Target, a lipocalin-like domain-containing protein from Bacteroides: MKTMMKLFSFSLFTLLTLFTVTGCSDDDSDLTALIGESVWKGKLTSVFDGVSYENDVRIEFYQDGTGIFCEVKTEERYDEFTYQLSDNGIQFTTVREGAPLKGYWWLLECSDNQLSLRTHIGDEANYHLLEIERLR

Starting design, a 64-residue minibinder: SAEELLRLFLEFRPDARRAISLMVKRRARAQGATSREEILAVIRSALEEMRDPDPEARARAQGQ

Structure prediction before any mutation:
Amino acid sequence: MKTMMKLFSFSLFTLLTLFTVTGCSDDDSDLTALIGESVWKGKLTSVFDGVSYENDVRIEFYQDGTGIFCEVKTEERYDEFTYQLSDNGIQFTTVREGAPLKGYWWLLECSDNQLSLRTHIGDEANYHLLEIERLR
Amino acid sequence: SAEELLRLFLEFRPDARRAISLMVKRRARAQGATSREEILAVIRSALEEMRDPDPEARARAQGQ
């Protein structure tokens, strides 16, 4: 019993391992520096009532807090947006009603060349997931 | 306690756990948190934020 207490708080060891292991520099990138003037491509997954739809996308972020979002499979429609960074996500504002790139998107992955973001954290039936890689 | 924090973390769904893990790592690095106590404080703060998320209010508070 005391030996297990001295090995200490398996819970503490587990937590430290979960949160500090493999903290590569890629996962630690400063979000402001990462996207201040950048172009990304990838995949948008949109889930409506559990039904998943995928589209290829391109996103350009400009230093002034604006950008464009292009969906390839839907006639290359693009949306002009504004964005605001926080330490755990990005708030997007897009004028077009029905545009997918709006609201708050939580960071799931953030490195020099890879971003993953999703809406509606905790909802597996209705959400958007953006998985993009840097072009420049 | 560490046991309490681990139990709370494991009650989240997988996508939320992924978001929490990244948030904790980025915040701990940004604060220079290296001690057990500092890291546990970062974890507790992140779990509390994710338990009652209000992203629109948070976005307004951080920038207009």

The site spans a greasy target helix (Leu12, Leu15, Phe19), strands bearing Trp106, Glu109 and Arg118, and loops containing Asp28, Asp87 and Ile121. The binder meets it with three helices. All structures and changes in binding here are computed, not measured.

## Mutant 1

Binder Arg27 (helix 2) forms a salt bridge with target Asp87. In helix 3, Ile39 rests on target Leu16 and Gln62 has no lasting contact. What does R27Q/I39Q/Q62H do?

Prediction: Predicted affinity is far lower, and no reliable pose emerges. Losing a charge pair or a greasy contact could be responsible, but the mutations cannot be separated.

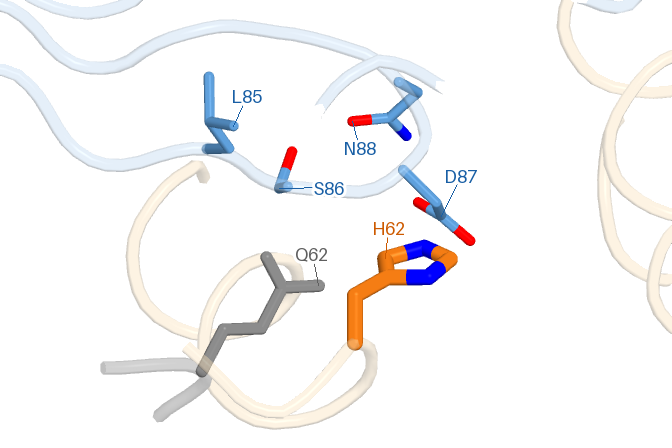
Q62H, overlaid on the earlier pose near target Asp87 and Asn88, with the old side chain gray, the new orange and target residues blue. Only one of the repeated predictions is pictured each time, with dashes for its possible hydrogen bonds; only those that persist from model to model count as bonds in the text.

## Mutant 2

Binder Lys25 (helix 2) touches target Asp28, while Ile43 and Met50 (helix 3) meet target Phe19 and Trp106/Ile121, respectively. How does K25R/I43M/M50L fare?

Prediction: It is predicted to diminish binding greatly. Arg25 moves to Phe19, Met43 loses contact and Leu50 keeps only Trp106. The pose shifts and helix 1 loses hydrophobic contacts, suggesting a poorer overall fit.

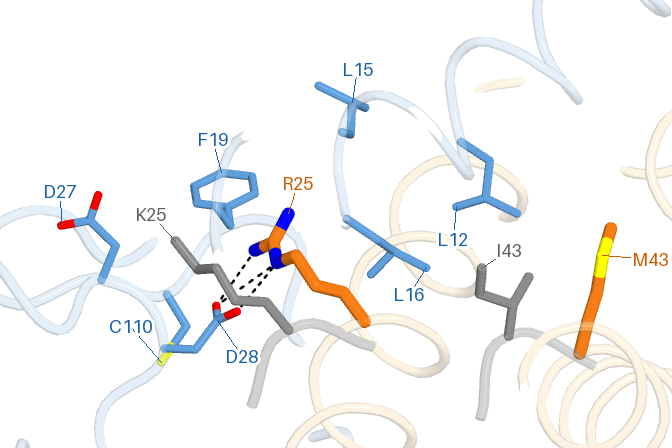
K25R and I43M near target Leu15, Phe19 and Asp28.

## Mutant 3

Binder Ile43 lies against target Phe19. What happens with I43V alone?

Prediction: Predicted affinity is about the same. Valine, one carbon smaller, still reaches the ring.

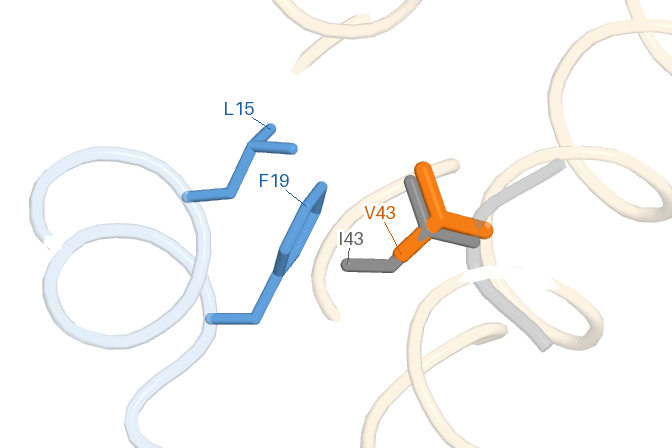
I43V beside target Leu15 and Phe19.

## Mutant 4

Binder Leu5 (helix 1) only grazes target Leu15. What is the effect of L5F?

Prediction: Computed binding hardly changes. Phenylalanine also just grazes Leu15, so its bulk apparently goes unused.

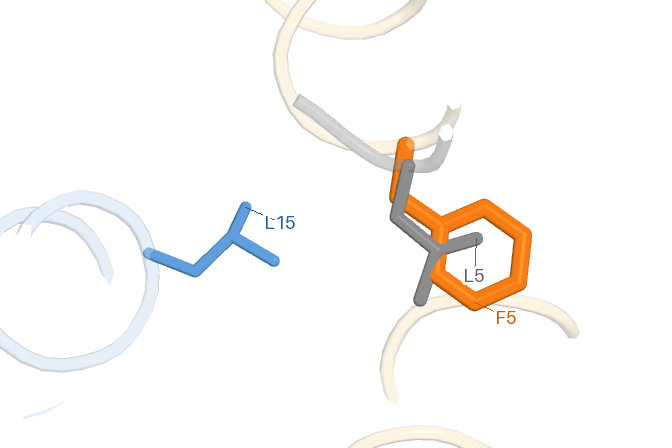
L5F beside target Leu15.

## Mutant 5

Binder Arg29 (helix 2) touches target Asp28 and hydrogen-bonds to its backbone, and Arg36 (helix 3) rests on target Leu16. What about R29Y/R36L?

Prediction: The pair is computed to be neutral. Tyr29 stays against Asp28 without the hydrogen bond, and Leu36 meets target Leu12. Neither arginine seems essential.

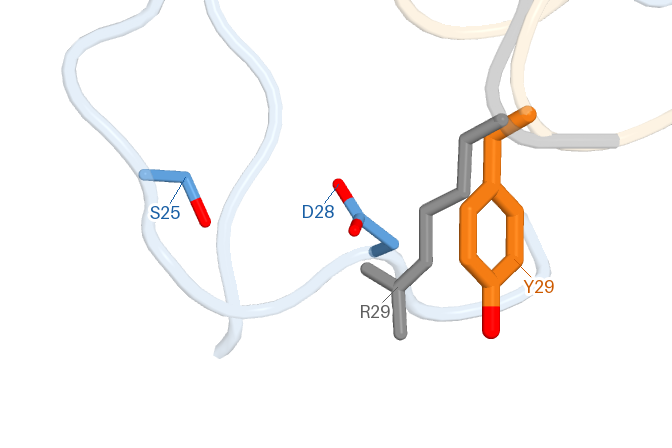
R29Y near target Ser25 and Asp28.

## Mutant 6

Binder Leu6 (helix 1) contacts target Ser11, Thr14 and Leu15. In helix 2, Ile20 meets target Phe19, and Asp15 pairs with target Arg118, touches Ile121 and hydrogen-bonds to the Gly122 backbone, close to the like-charged Glu124. How does L6Y/D15N/I20V compare?

Prediction: Predicted affinity is lower. Tyr6 and Val20 keep their partners, but Asn15 merely touches Arg118. The lost salt bridge is a plausible cause, though not an isolated one.

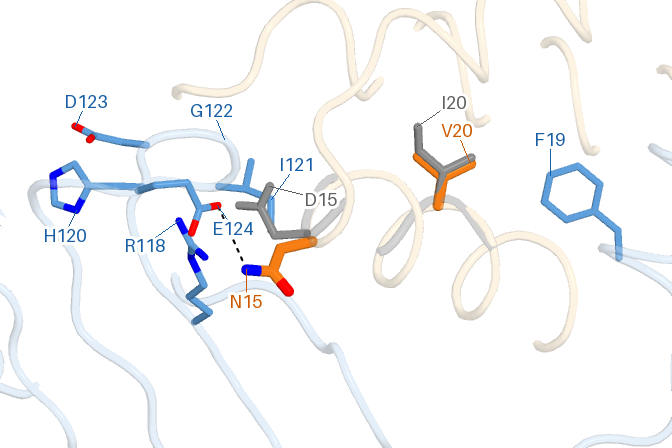
D15N and I20V near target Phe19, Arg118 and Ile121.

## Mutant 7

Binder Glu49 (helix 3) hydrogen-bonds to target Asn88. What follows from E49T?

Prediction: It is predicted to boost binding and becomes the running best. Thr49 settles against target Trp106, and binder Arg27 lies closer along target Asp87. A small, uncharged side chain probably suits the ring and this acidic neighborhood better.

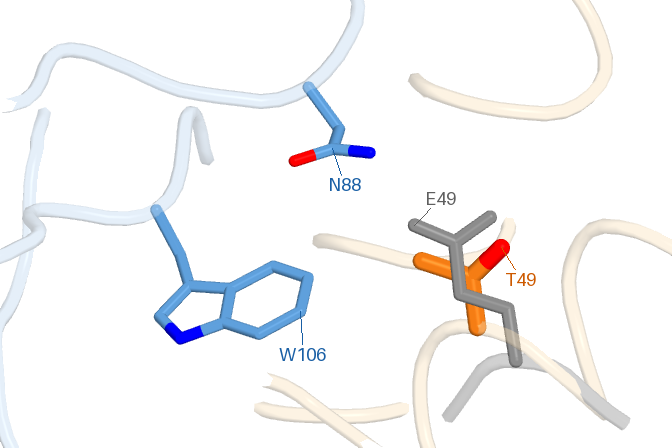
E49T near target Asn88 and Trp106.

## Mutant 8

Binder Met50 contacts target Trp106 and Ile121. What does M50L do by itself?

Prediction: Predicted affinity holds steady. Leucine keeps both contacts, although binder Arg18 loses its hydrogen bond to the target Leu108 backbone. M50L alone therefore seems unlikely to explain mutant 2.

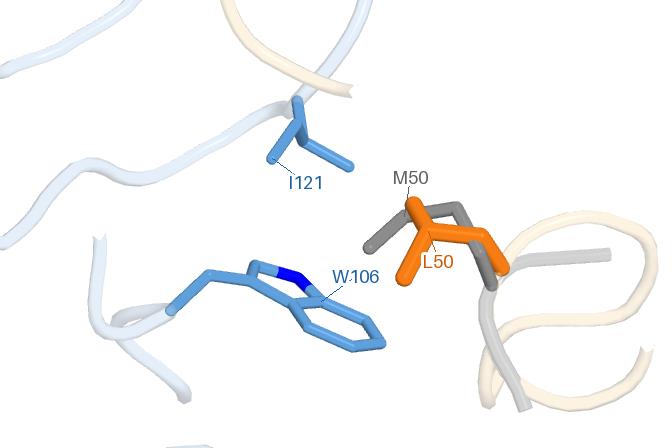
M50L beside target Trp106 and Ile121.

## Mutant 9

Binder Arg27 pairs with target Asp87, and Leu40 (helix 3) touches target Leu12. How does R27F/L40M fare?

Prediction: It is computed to be strongly unfavorable, with no trustworthy pose. Phenylalanine cannot form the salt bridge, so suspicion again falls on losing Arg27, though L40M may contribute.

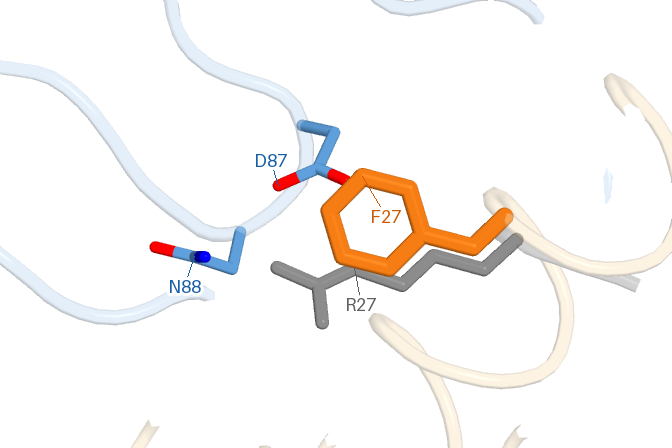
R27F, overlaid on the earlier pose near target Asp87 and Asn88.

## Mutant 10

Binder Leu6 meets target Ser11, Thr14 and Leu15, and Arg29 hydrogen-bonds to the target Asp28 backbone. What happens with L6V/R29Q?

Prediction: Little changes in predicted binding. Val6 contacts target Leu12 and Leu15, while Gln29 only brushes target Gly23. The greasy target helix appears to accept a smaller partner.

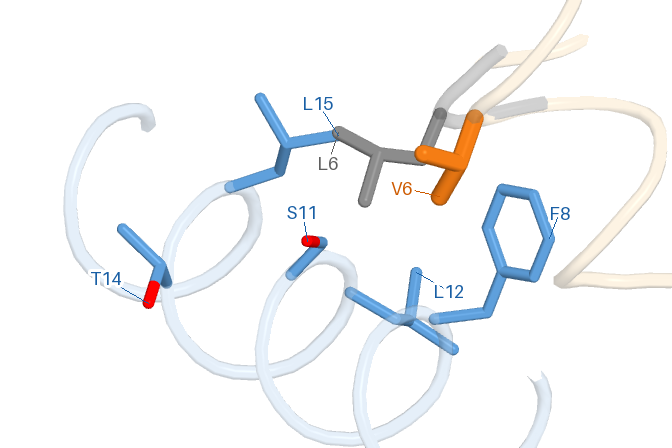
L6V near target Ser11, Leu12, Thr14 and Leu15.

## Mutant 11

In the running best, binder Arg36 touches target Leu12, and Ile43 touches target Leu15 and Phe19. What about R36L/I43T?

Prediction: Predicted affinity is much the same. Neither new residue holds a steady contact, which suggests these contacts contribute little.

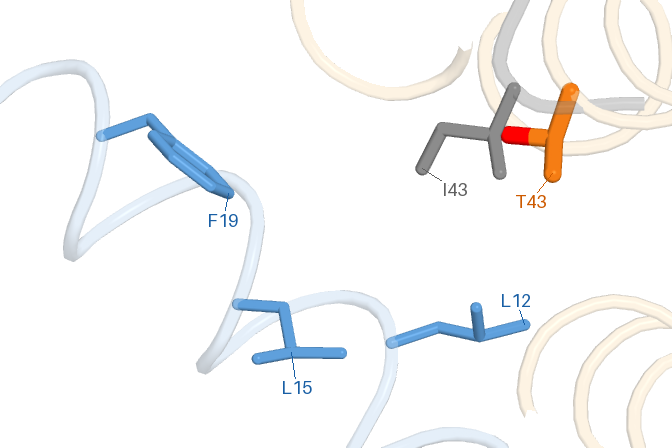
I43T near target Leu12, Leu15 and Phe19.

## Mutant 12

Binder Arg13, in the loop after helix 1, touches target Gly122. Ala16 (helix 2) grazes target Ile121, and Asp54 (helix 3) has no regular partner. What does R13N/A16G/D54Y do?

Prediction: Predicted affinity is higher, making this the running best. Asn13 hydrogen-bonds to target Glu124 and the Ile121 backbone, while Gly16 still grazes Ile121 and Tyr54 has no partner. Binder Asp15 trades its Ile121 and Gly122 contacts for target Leu108. The short amide's fit to the target loop may explain the gain, but it is not tested alone.

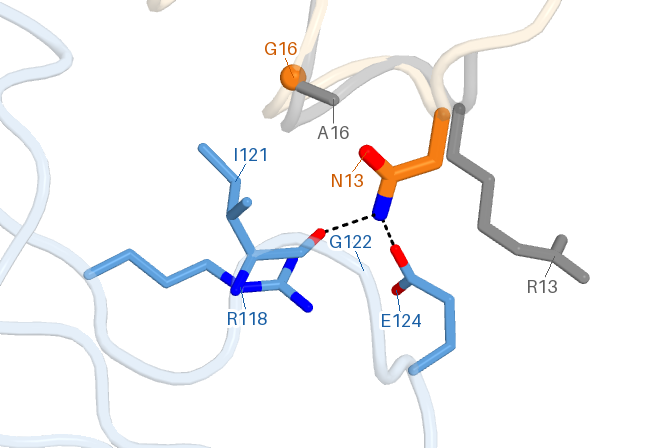
R13N and A16G near target Ile121, Gly122 and Glu124.

## Mutant 13

Binder Arg29 now only skims target Ser25, Asp27 and Asp28, and Gln62 makes no steady contact. How does R29Q/Q62P compare?

Prediction: The pair leaves computed binding essentially unchanged. Gln29 skims the same loop and Pro62 remains without a partner, so both positions look peripheral.

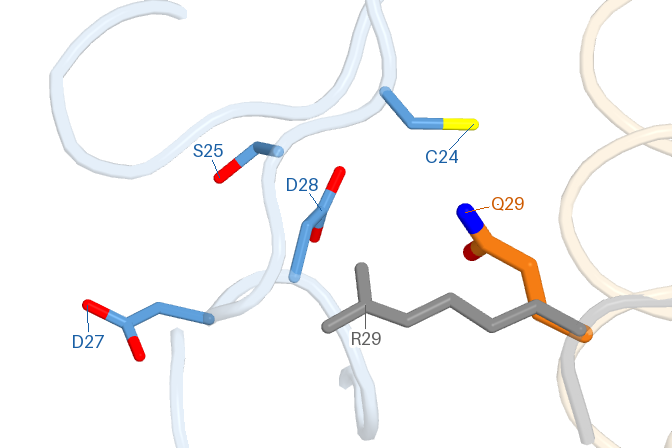
R29Q near target Cys24, Ser25, Asp27 and Asp28.

## Mutant 14

Binder Ala2, at the start of helix 1, rests on target Leu12. What is the effect of A2E?

Prediction: No clear change in affinity is predicted. Glu2 loses the contact and the pose shifts, with binder Leu6 moving onto Leu12. This end of the interface seems able to rearrange.

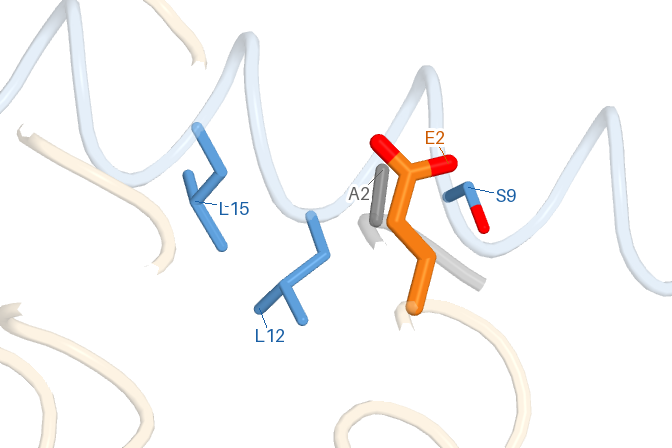
A2E near target Ser9, Leu12 and Leu15.

## Mutant 15

Binder Leu22 (helix 2) lies across target Leu107, Leu108 and Glu109. Binder Leu5 grazes target Leu15, and Arg36 grazes target Phe8 and Leu12. What follows from L5R/L22I/R36P?

Prediction: Predicted affinity is much lower. Ile22 trades Leu108 for target Cys110, Arg5 and Pro36 hold no contacts, and binder Leu6 loses its partners as the pose shifts. Isoleucine's branching may fit the strand poorly, or proline may disturb helix 3.

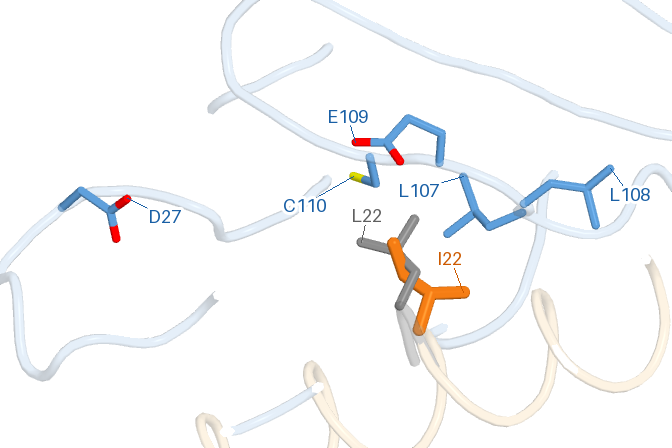
L22I beside target Leu107, Leu108, Glu109 and Cys110.

## Mutant 16

Binder Arg27 forms its salt bridge with target Asp87, while Gly63 (helix 3) has no lasting contact. How does R27E/G63V fare?

Prediction: The combination is predicted to diminish binding. Neither new residue engages the target. Glutamate would be expected to repel Asp87, making the charge reversal the likelier cause.

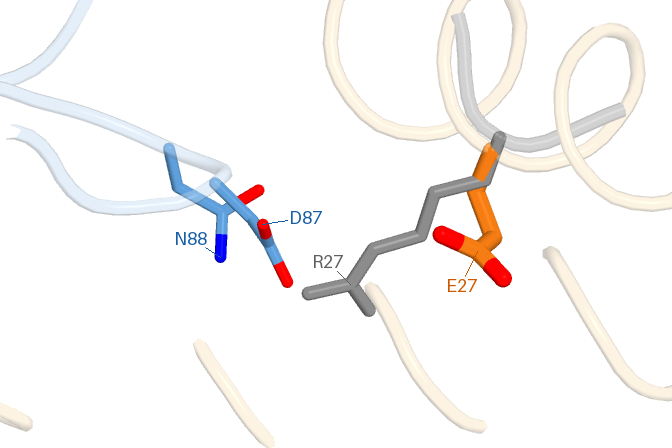
R27E near target Asp87 and Asn88.

## Mutant 17

Binder Ser21 (helix 2) now lacks a steady contact, and Pro55 (helix 3) touches target Tyr104. What happens with S21A/P55L?

Prediction: The pair is computed to be favorable and becomes the running best. Ala21 meets target Phe19. Leu55 has no partner, but binder Tyr54 now reaches target Ile121 and Gly122, and Ala57 reaches target His120. Alanine may suit the ring better, and removing proline may let helix 3 settle against the loop.

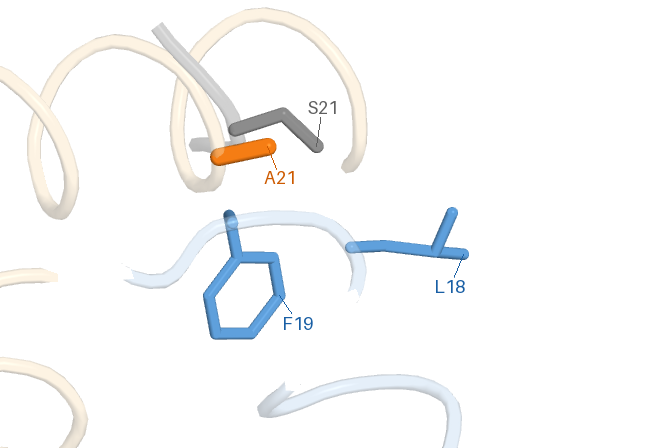
S21A beside target Leu18 and Phe19.

## Mutant 18

Binder Arg58 (helix 3) brushes target Gly122 and Asp123. What does R58D do?

Prediction: Predicted affinity is lower. Asp58 makes no steady contact, binder Ala57 leaves target His120, and Arg18 loses its hydrogen bond to target Leu108. Repulsion from the acidic loop around Asp123 is a likely reason.

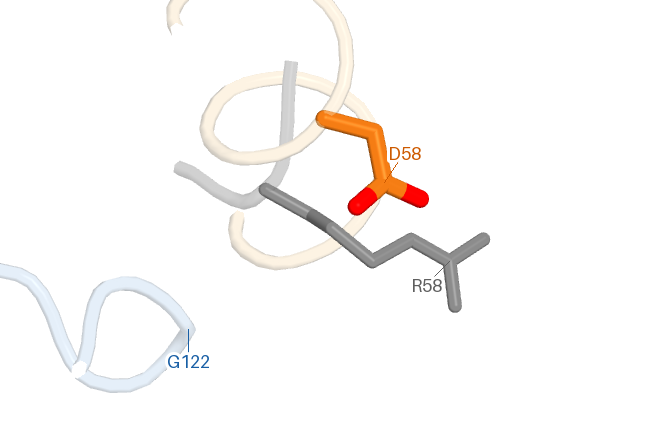
R58D near target Gly122.

## The final design

Mutant 17 is the overall best, with far higher predicted affinity than the start. It carries R13N/A16G/S21A/E49T/D54Y/P55L: SAEELLRLFLEFNPDGRRAIALMVKRRARAQGATSREEILAVIRSALETMRDPYLEARARAQGQ

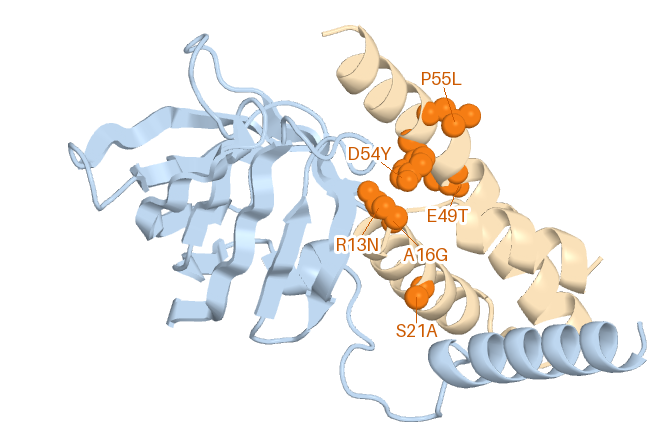
The final complex, target pale blue and binder pale orange, with side chains that differ from the start as orange spheres.

## What the target wants

The predictions favor charge matching along binder helix 2: Arg27 opposite target Asp87, and Asp15 opposite target Arg118. Every mutant replacing either has lower predicted affinity, although each carries other mutations. Binder Arg18 also pairs with target Glu109 in the final model.

They favor nonpolar contacts from binder Phe9, Ala21 and Val24 to target Phe19, and from Leu22 to the Leu107 strand. Target Trp106 is well served by a small, uncharged Thr49 and by methionine or leucine at binder position 50. At the target loop from His120 to Glu124, the best model places a hydrogen-bonding Asn13, an aromatic Tyr54 and Arg60, which pairs with Asp123.

Binder positions 2, 29 and 62 tolerate the changes seen in neutral mutants, and position 43 accepts valine or threonine. The predictions argue against acidic side chains at binder positions 27, 49 and 58, and more tentatively against proline at 36 or 55.